# Side-chain swaps in a minibinder against a molybdopterin synthase sulfur carrier subunit

The starting design is a 92-residue minibinder that cannot be placed with confidence on its target, the molybdopterin synthase sulfur carrier subunit from Actinomycetes. All structures and outcomes here are computed predictions, not experimental results.

Target sequence: MVDVTGISVRYFAAAADAAGCTKETLDLPATADLGQVKDLLLAKYGPGMQQVLSVSAFLVDSELTRDLTRTAGAQVDVLPPFAGG

Starting design: SPEKDRNEKRAFIKTLRVLIKAVQKGNEKFIEFAFSLVEEYPTLKKVAELLYSKLSKAGNVNKAAKQAEDAIEKLKGLSFSDFLTSFSKFLQ

Predicted starting complex, target first:
């Protein structure tokens, strides 16, 4: 059995709608960067997620960032802007 | 949907905590970043503005930040609507 080090992703607001879930574990090592996370999400969920991610920030280690070269770590939150309903 | 409301409340709480830290550190870029998330949601934007104002007026920003974090922790179990109402009262 291969140990899979995953990245836990939490989806908020419109990101949860695009993913069809609020949380999942991606099949990526925690040493992957946010660009790799973004690419996997785009491949998995397609244009709806592309639209959301184009305006979203990632929350990593309690810091908001759009720097895709940043290491993702074990948990990443996807935070799009709030739309007001 | 209660699940969507809880998810959105949690996202807003994370945004408020980012704003608190950004003001404590004097990080203008992260302050602007936090506000960009609420720019199109007037109710949430107003709450973020009240928080920013309270922290910016404080003689001791670290004490004010801790008081704001404590209030969020106390109120986070409420519905999103009740959280916004109660936290706004705390900020005023």
């Amino acid at each position: 059995m291969v140990d899979v080090t995953g990245i836990s992703v939490r989806y908020f607001a419109a990101a949860a709608d695009a993913a069809g879930c609020t949380k999942e574990t991606l099949d990526l090592p925690a040493t992957a960067d946010l660009g790799q996370v973004k690419d996997l999400l785009l491949a998995k969920y397609g244009p709806g997620m592309q639209q959301v991610l184009s305006v979203s920030a990632f929350l990593v280690d309690s810091e908001l960032t759009r720097d895709l070269t940043r290491t993702a770590g074990a948990q990443v939150d996807v935070l799009p802007p709030f739309a007001g309903g | 949907s209660p699940e969507k409301d809880r998810n959105e409340k949690r996202a807003f709480i994370k945004t408020l905590r980012v704003l608190i830290k950004a003001v404590q550190k004097g990080n203008e870029k992260f302050i602007e970043f936090a506000f960009s998330l609420v720019e199109e949601y007037p109710t949430l934007k107003k709450v973020a503005e009240l928080l920013y104002s309270k922290l910016s007026k404080a003689g001791n920003v670290n004490k004010a930040a801790k008081q704001a974090e404590d209030a969020i922790e106390k109120l986070k179990g409420l519905s999103f609507s009740d959280f916004l109402t109660s936290f706004s009262k705390f900020l005023q």

Each trial makes one swap in the binder and is compared with the parent sequence, the best design up to that point.

Trial 1. For Glu40 to Asp, the predicted change in binding is essentially none. The swap shortens a side chain in a binder loop by one carbon and keeps its negative charge. Neither version has a reliable position on the target, and the starting design remains the parent sequence.

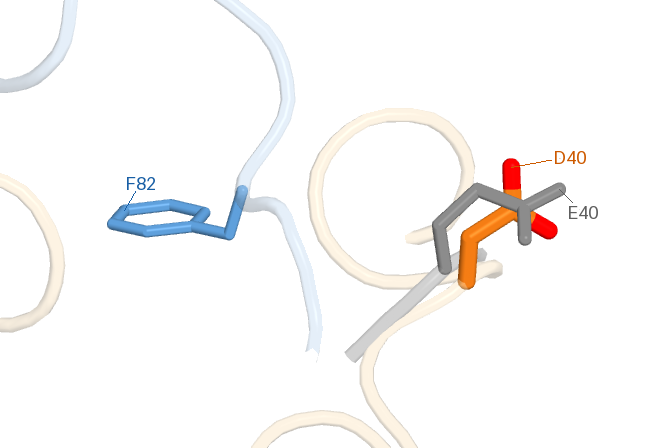
Glu40 to Asp is shown with target Phe82, with the old side chain in gray, the new one in orange and the target in blue. Here and below, any dashes link polar atoms that lie close in one sampled model; the text counts only contacts that most of the models share.

Trial 2. Asn7 to Gln appears detrimental to predicted binding. This residue in the binder's first helix keeps its amide but carries it one carbon farther from the backbone. With both placements uncertain, no particular contact can be blamed, and Asn7 stays.

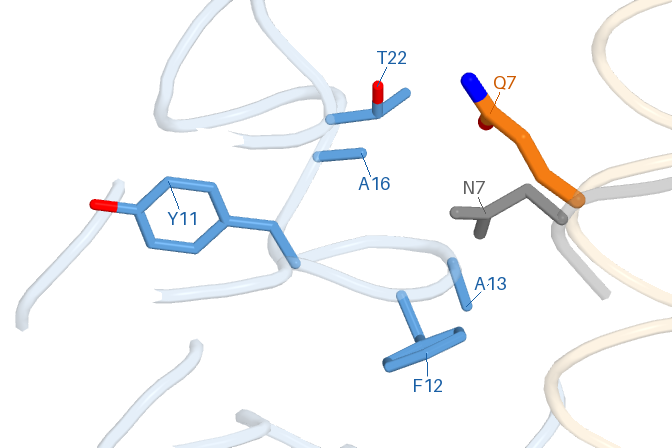
Asn7 to Gln is shown with target Tyr11, Phe12, Ala13, Ala16 and Thr22.

Trial 3. The computed binding verdict on Glu8 to Ser is unfavorable. The first helix loses a negative charge and takes on a shorter residue less inclined to form helices. Either change could matter, but neither design docks clearly enough to tell, and the swap is dropped.

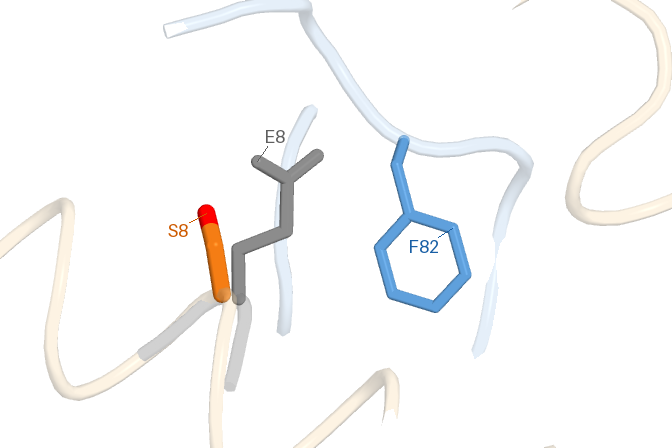
Glu8 to Ser is shown with target Phe82.

Trial 4. Carrying Leu37 to Trp, the design is predicted to bind more weakly than the parent sequence. A large double ring replaces a branched aliphatic side chain in the second helix. It may be hard to accommodate, although there is no dependable pose to confirm this. Leu37 is retained.

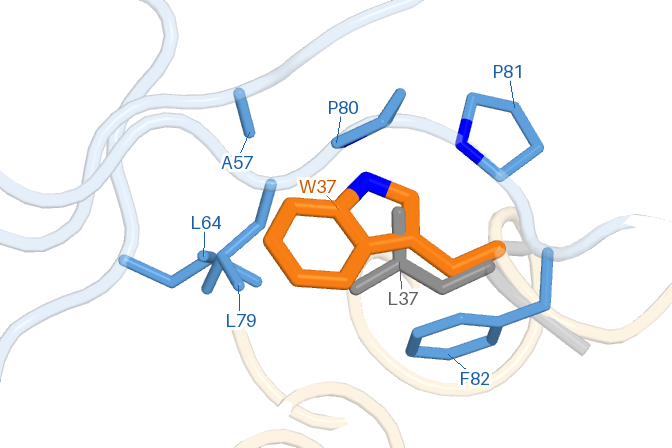
Leu37 to Trp is shown with target Ala57, Leu64 and Leu79 through Phe82.

Trial 5. For Leu37 to Tyr, the modelled change in binding is negligible. Unlike tryptophan, this ring is tolerated, so aromatic character alone does not seem to be penalized here. The binder's placement is still unresolved, and the parent sequence stands.

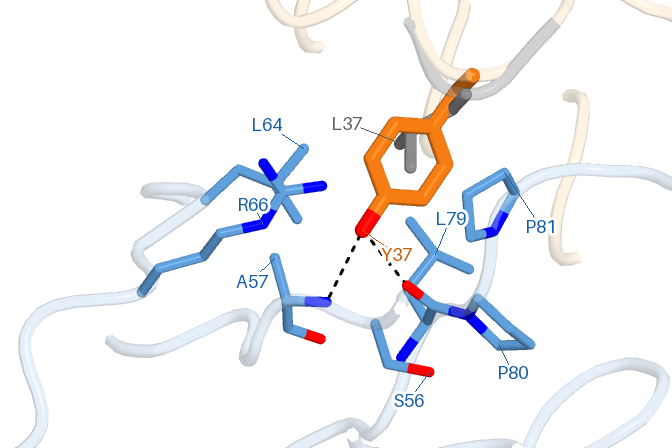
Leu37 to Tyr is shown with target residues including Ala57, Leu64, Arg66 and Pro81.

Trial 6. Asn7 to Glu appears to harm predicted binding and is not kept. Again, no contacts can be assigned. Glutamate and glutamine differ in charge, but both are longer than asparagine and both fare worse, which suggests that reach matters at this position.

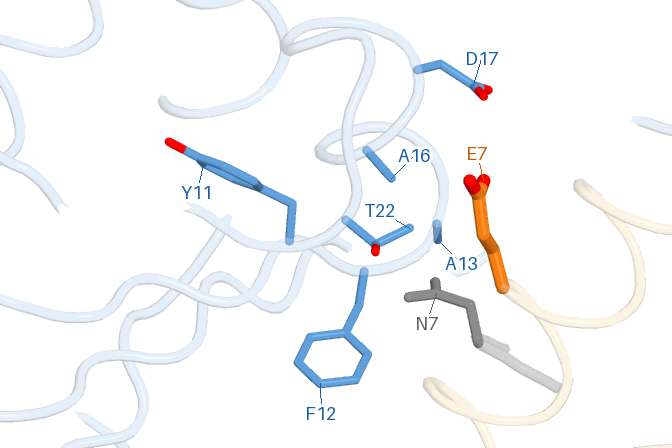
Asn7 to Glu is shown with target residues including Tyr11, Phe12, Ala13 and Asp17.

Trial 7. The verdict on Asp5 to Glu is improved binding in the prediction. The binder now takes a definable position, yet Glu5 makes no consistent contact with the target. The benefit is presumably indirect: glutamate has the same charge as aspartate but favors helices more, and may steady the start of the first helix. Glu5 enters the parent sequence.

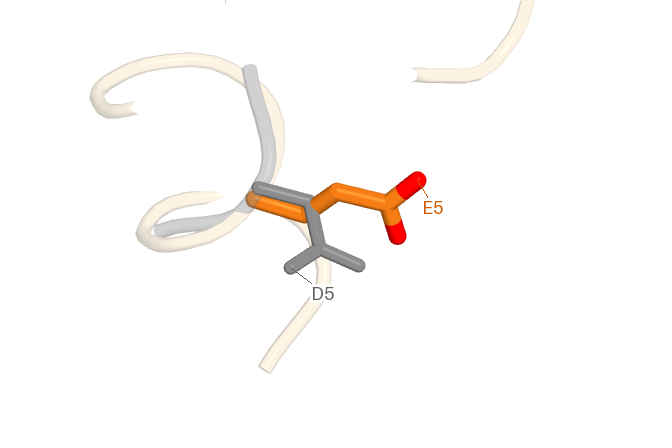
Asp5 to Glu is shown with no target residue near enough to draw.

Trial 8. With Arg10 to Gln, the design is expected to bind more strongly than the parent sequence. Both side chains only graze target Phe12 from the first helix, so the contacts do not explain the gain. Removing a positive charge might ease repulsion within this lysine-rich helix. Gln10 is carried forward alongside Glu5.

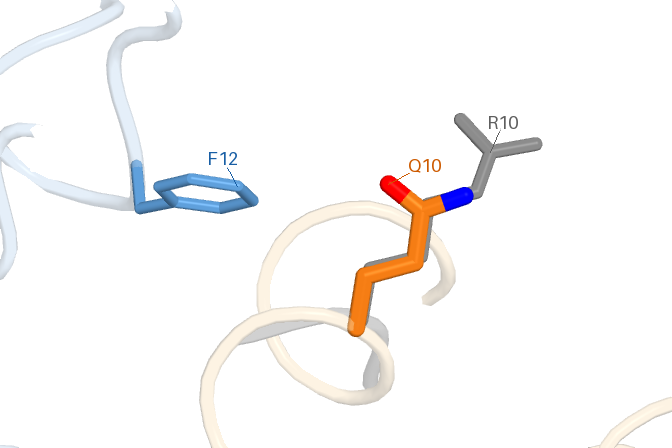
Arg10 to Gln is shown with target Phe12.

Trial 9. For Ala11 to Lys, the predicted change in binding is a large decrease. Ala11, in the first helix, nestles against target Phe12 and Phe82, whereas the lysine variant has no reliable pose. A methyl group suits close packing against two aromatic rings, and a long, charged chain probably cannot fit there. Ala11 stays.

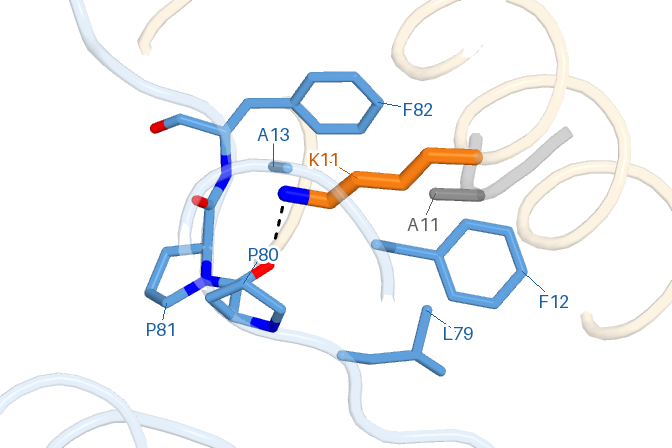
Ala11 to Lys is shown with target Phe12, Ala13 and Leu79 through Phe82.

Trial 10. Glu8 to Asp appears highly detrimental to modelled binding and is discarded. Glu8 only brushes target Phe82, yet with aspartate the binder's placement becomes uncertain. Charge is conserved, so it cannot be all this position needs. Aspartate and serine are both shorter than glutamate and poorer helix formers, which may account for both losses.

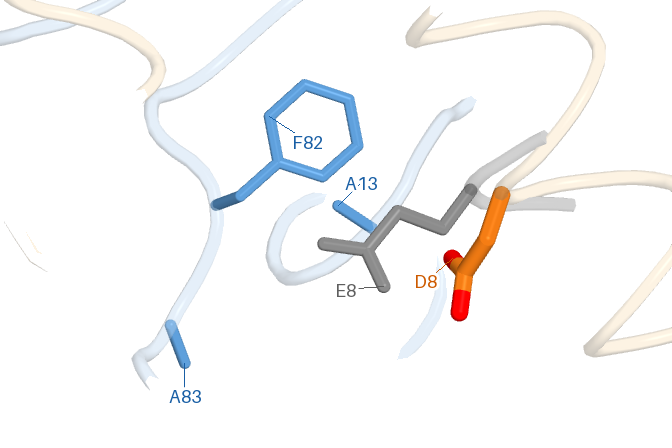
Glu8 to Asp is shown with target Ala13, Phe82 and Ala83.

Trial 11. The computed verdict on Phe12 to Gly in the binder is much worse binding. Binder Phe12, in the first helix, rests against target Phe82, which glycine scarcely reaches. Binder Tyr41 also loses its packing with target Ala83, and a new salt bridge from binder Lys25 to target Glu63 does not compensate. Lost nonpolar surface and a more flexible helix are likely causes, and the phenylalanine is kept.

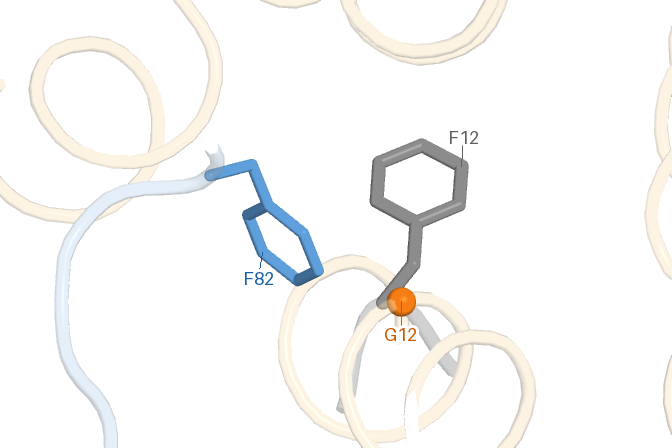
Binder Phe12 to Gly is shown with target Phe82.

Trial 12. Carrying Lys21 to Tyr, the design is predicted to bind far more weakly than the parent sequence. Lys21, in the first helix, lightly touches target Ser62, while tyrosine holds no lasting contact. So small a difference hardly explains the drop, though the lysine's charge may complement the acidic target residues Asp61 and Glu63. Lys21 remains.

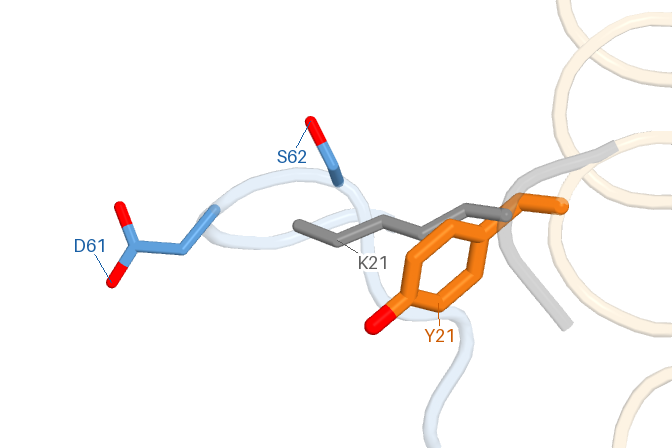
Lys21 to Tyr is shown with target Asp61 and Ser62.

Trial 13. For Leu37 to Phe, the expected change in binding is a decrease. Leucine lies against target Leu64, Pro81 and Phe82. The ring keeps the first two contacts and adds target Ala57, Leu79 and Pro80, but stops packing against Phe82, although their backbone hydrogen bond survives. Binder Phe33 also loses target Thr65. Touching more residues evidently need not mean a better fit, and Leu37 stays.

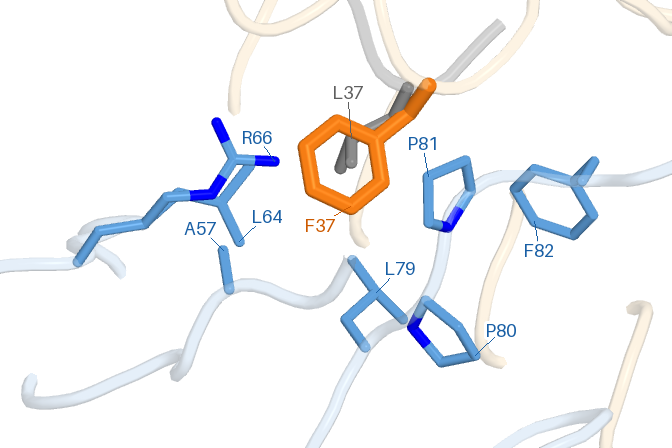
Leu37 to Phe is shown with target Ala57, Leu64, Arg66 and Leu79 through Phe82.

Trial 14. Phe30 to Gln appears highly beneficial to predicted binding. In the second helix, Phe30 leans on target Glu63, an acidic partner for a nonpolar ring. Glutamine contacts both Glu63 and Leu64 and hydrogen bonds to the Leu64 backbone, while binder Lys21 settles against target Ser62. A polar side chain that satisfies an exposed backbone group plausibly suits this target strand better. Gln30 joins the parent sequence.

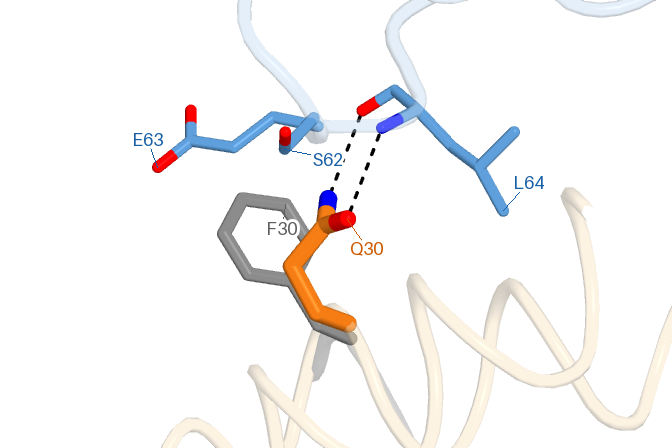
Phe30 to Gln is shown with target Ser62, Glu63 and Leu64.

Trial 15. The verdict on Phe33 to Ile is that modelled binding holds about steady. From the second helix, Phe33 spans target Ala57, Leu64, Thr65 and Arg66, while isoleucine reaches only Leu64. Binder Lys14 and Lys21 also lose packing with target Asp77 and Ser62, respectively. In exchange, binder Glu8 meets target Ala13 and binder Ser36 hydrogen bonds to target Arg66. These shifts may cancel, and the swap is not adopted.

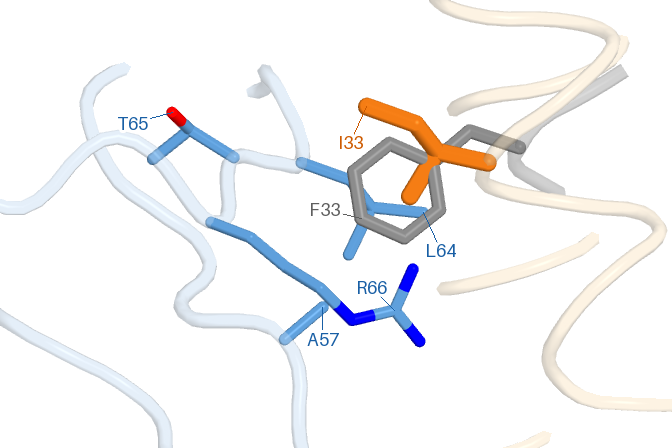
Phe33 to Ile is shown with target Ala57, Leu64, Thr65 and Arg66.

Trial 16. With Thr15 to Leu, the design is predicted to bind much like the parent sequence. Leucine turns a glancing contact between this first-helix position and target Phe82 into real packing, and binder Val18 gains target Leu59. However, binder Leu37 no longer packs against Phe82, so nonpolar contact seems to be mostly redistributed. Thr15 is retained.

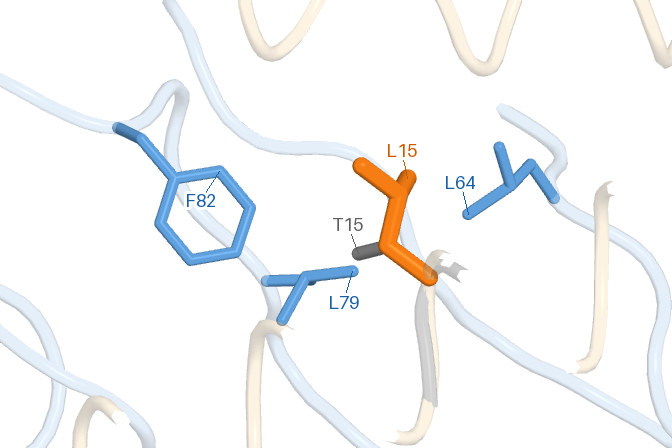
Thr15 to Leu is shown with target Leu64, Leu79 and Phe82.

Trial 17. For Val18 to Phe, the computed change in binding is a large decrease. Val18, in the first helix, sits against target Leu64. The larger ring extends to target Glu63 as well, and binder Ala11 gains target Leu79. But binder Gln30 loses both its Glu63 contact and its hydrogen bond to Leu64, and binder Lys21 loses its packing with target Ser62. The ring probably crowds Gln30 out of place, and the swap is rejected.

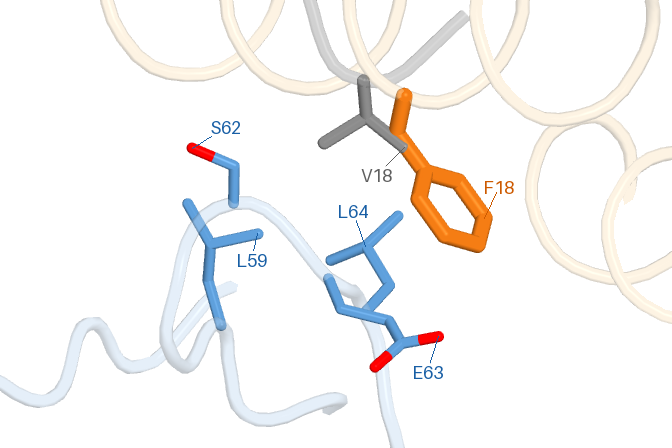
Val18 to Phe is shown with target Leu59, Ser62, Glu63 and Leu64.

The best design overall comes from trial 14 and carries Asp5 to Glu, Arg10 to Gln and Phe30 to Gln. It has a confidently modelled interface and is predicted to bind far better than the starting design.

Final design: SPEKERNEKQAFIKTLRVLIKAVQKGNEKQIEFAFSLVEEYPTLKKVAELLYSKLSKAGNVNKAAKQAEDAIEKLKGLSFSDFLTSFSKFLQ

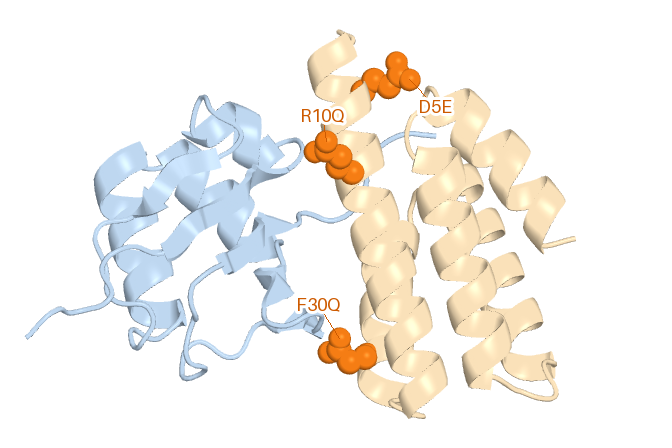
The final complex is shown with the target in pale blue, the binder in pale orange, and binder Glu5, Gln10 and Gln30 as orange spheres.

The predictions favor a binder that covers the target's nonpolar Phe82, Phe12 and Leu64 with side chains of matching size. Binder Glu8, Ala11, Phe12, Leu37, Val38, Tyr41 and Leu44 surround target Phe82, and the trials support glutamate at 8, a small residue at 11, a large nonpolar one at 12 and leucine at 37. Against target Leu64, they favor compact Val18 and a glutamine at 30 that hydrogen bonds to the backbone, while position 33 accepts phenylalanine or isoleucine.

Polar contacts border this modelled core. Binder Asn7 hydrogen bonds to the backbone of target Tyr11 and Ala13, and binder Lys21 meets target Ser62. Binder Lys4 and Lys14, both untested, form salt bridges with target Asp17 and Asp77, respectively. Glu5 and Gln10 are favored despite little or no target contact. The predictions argue against lengthening binder residue 7, shortening 8, stripping the side chain from 12, replacing Lys21 with tyrosine, or adding bulk at 11 or 18, and none of the aromatic rings tried at 37 improves on leucine.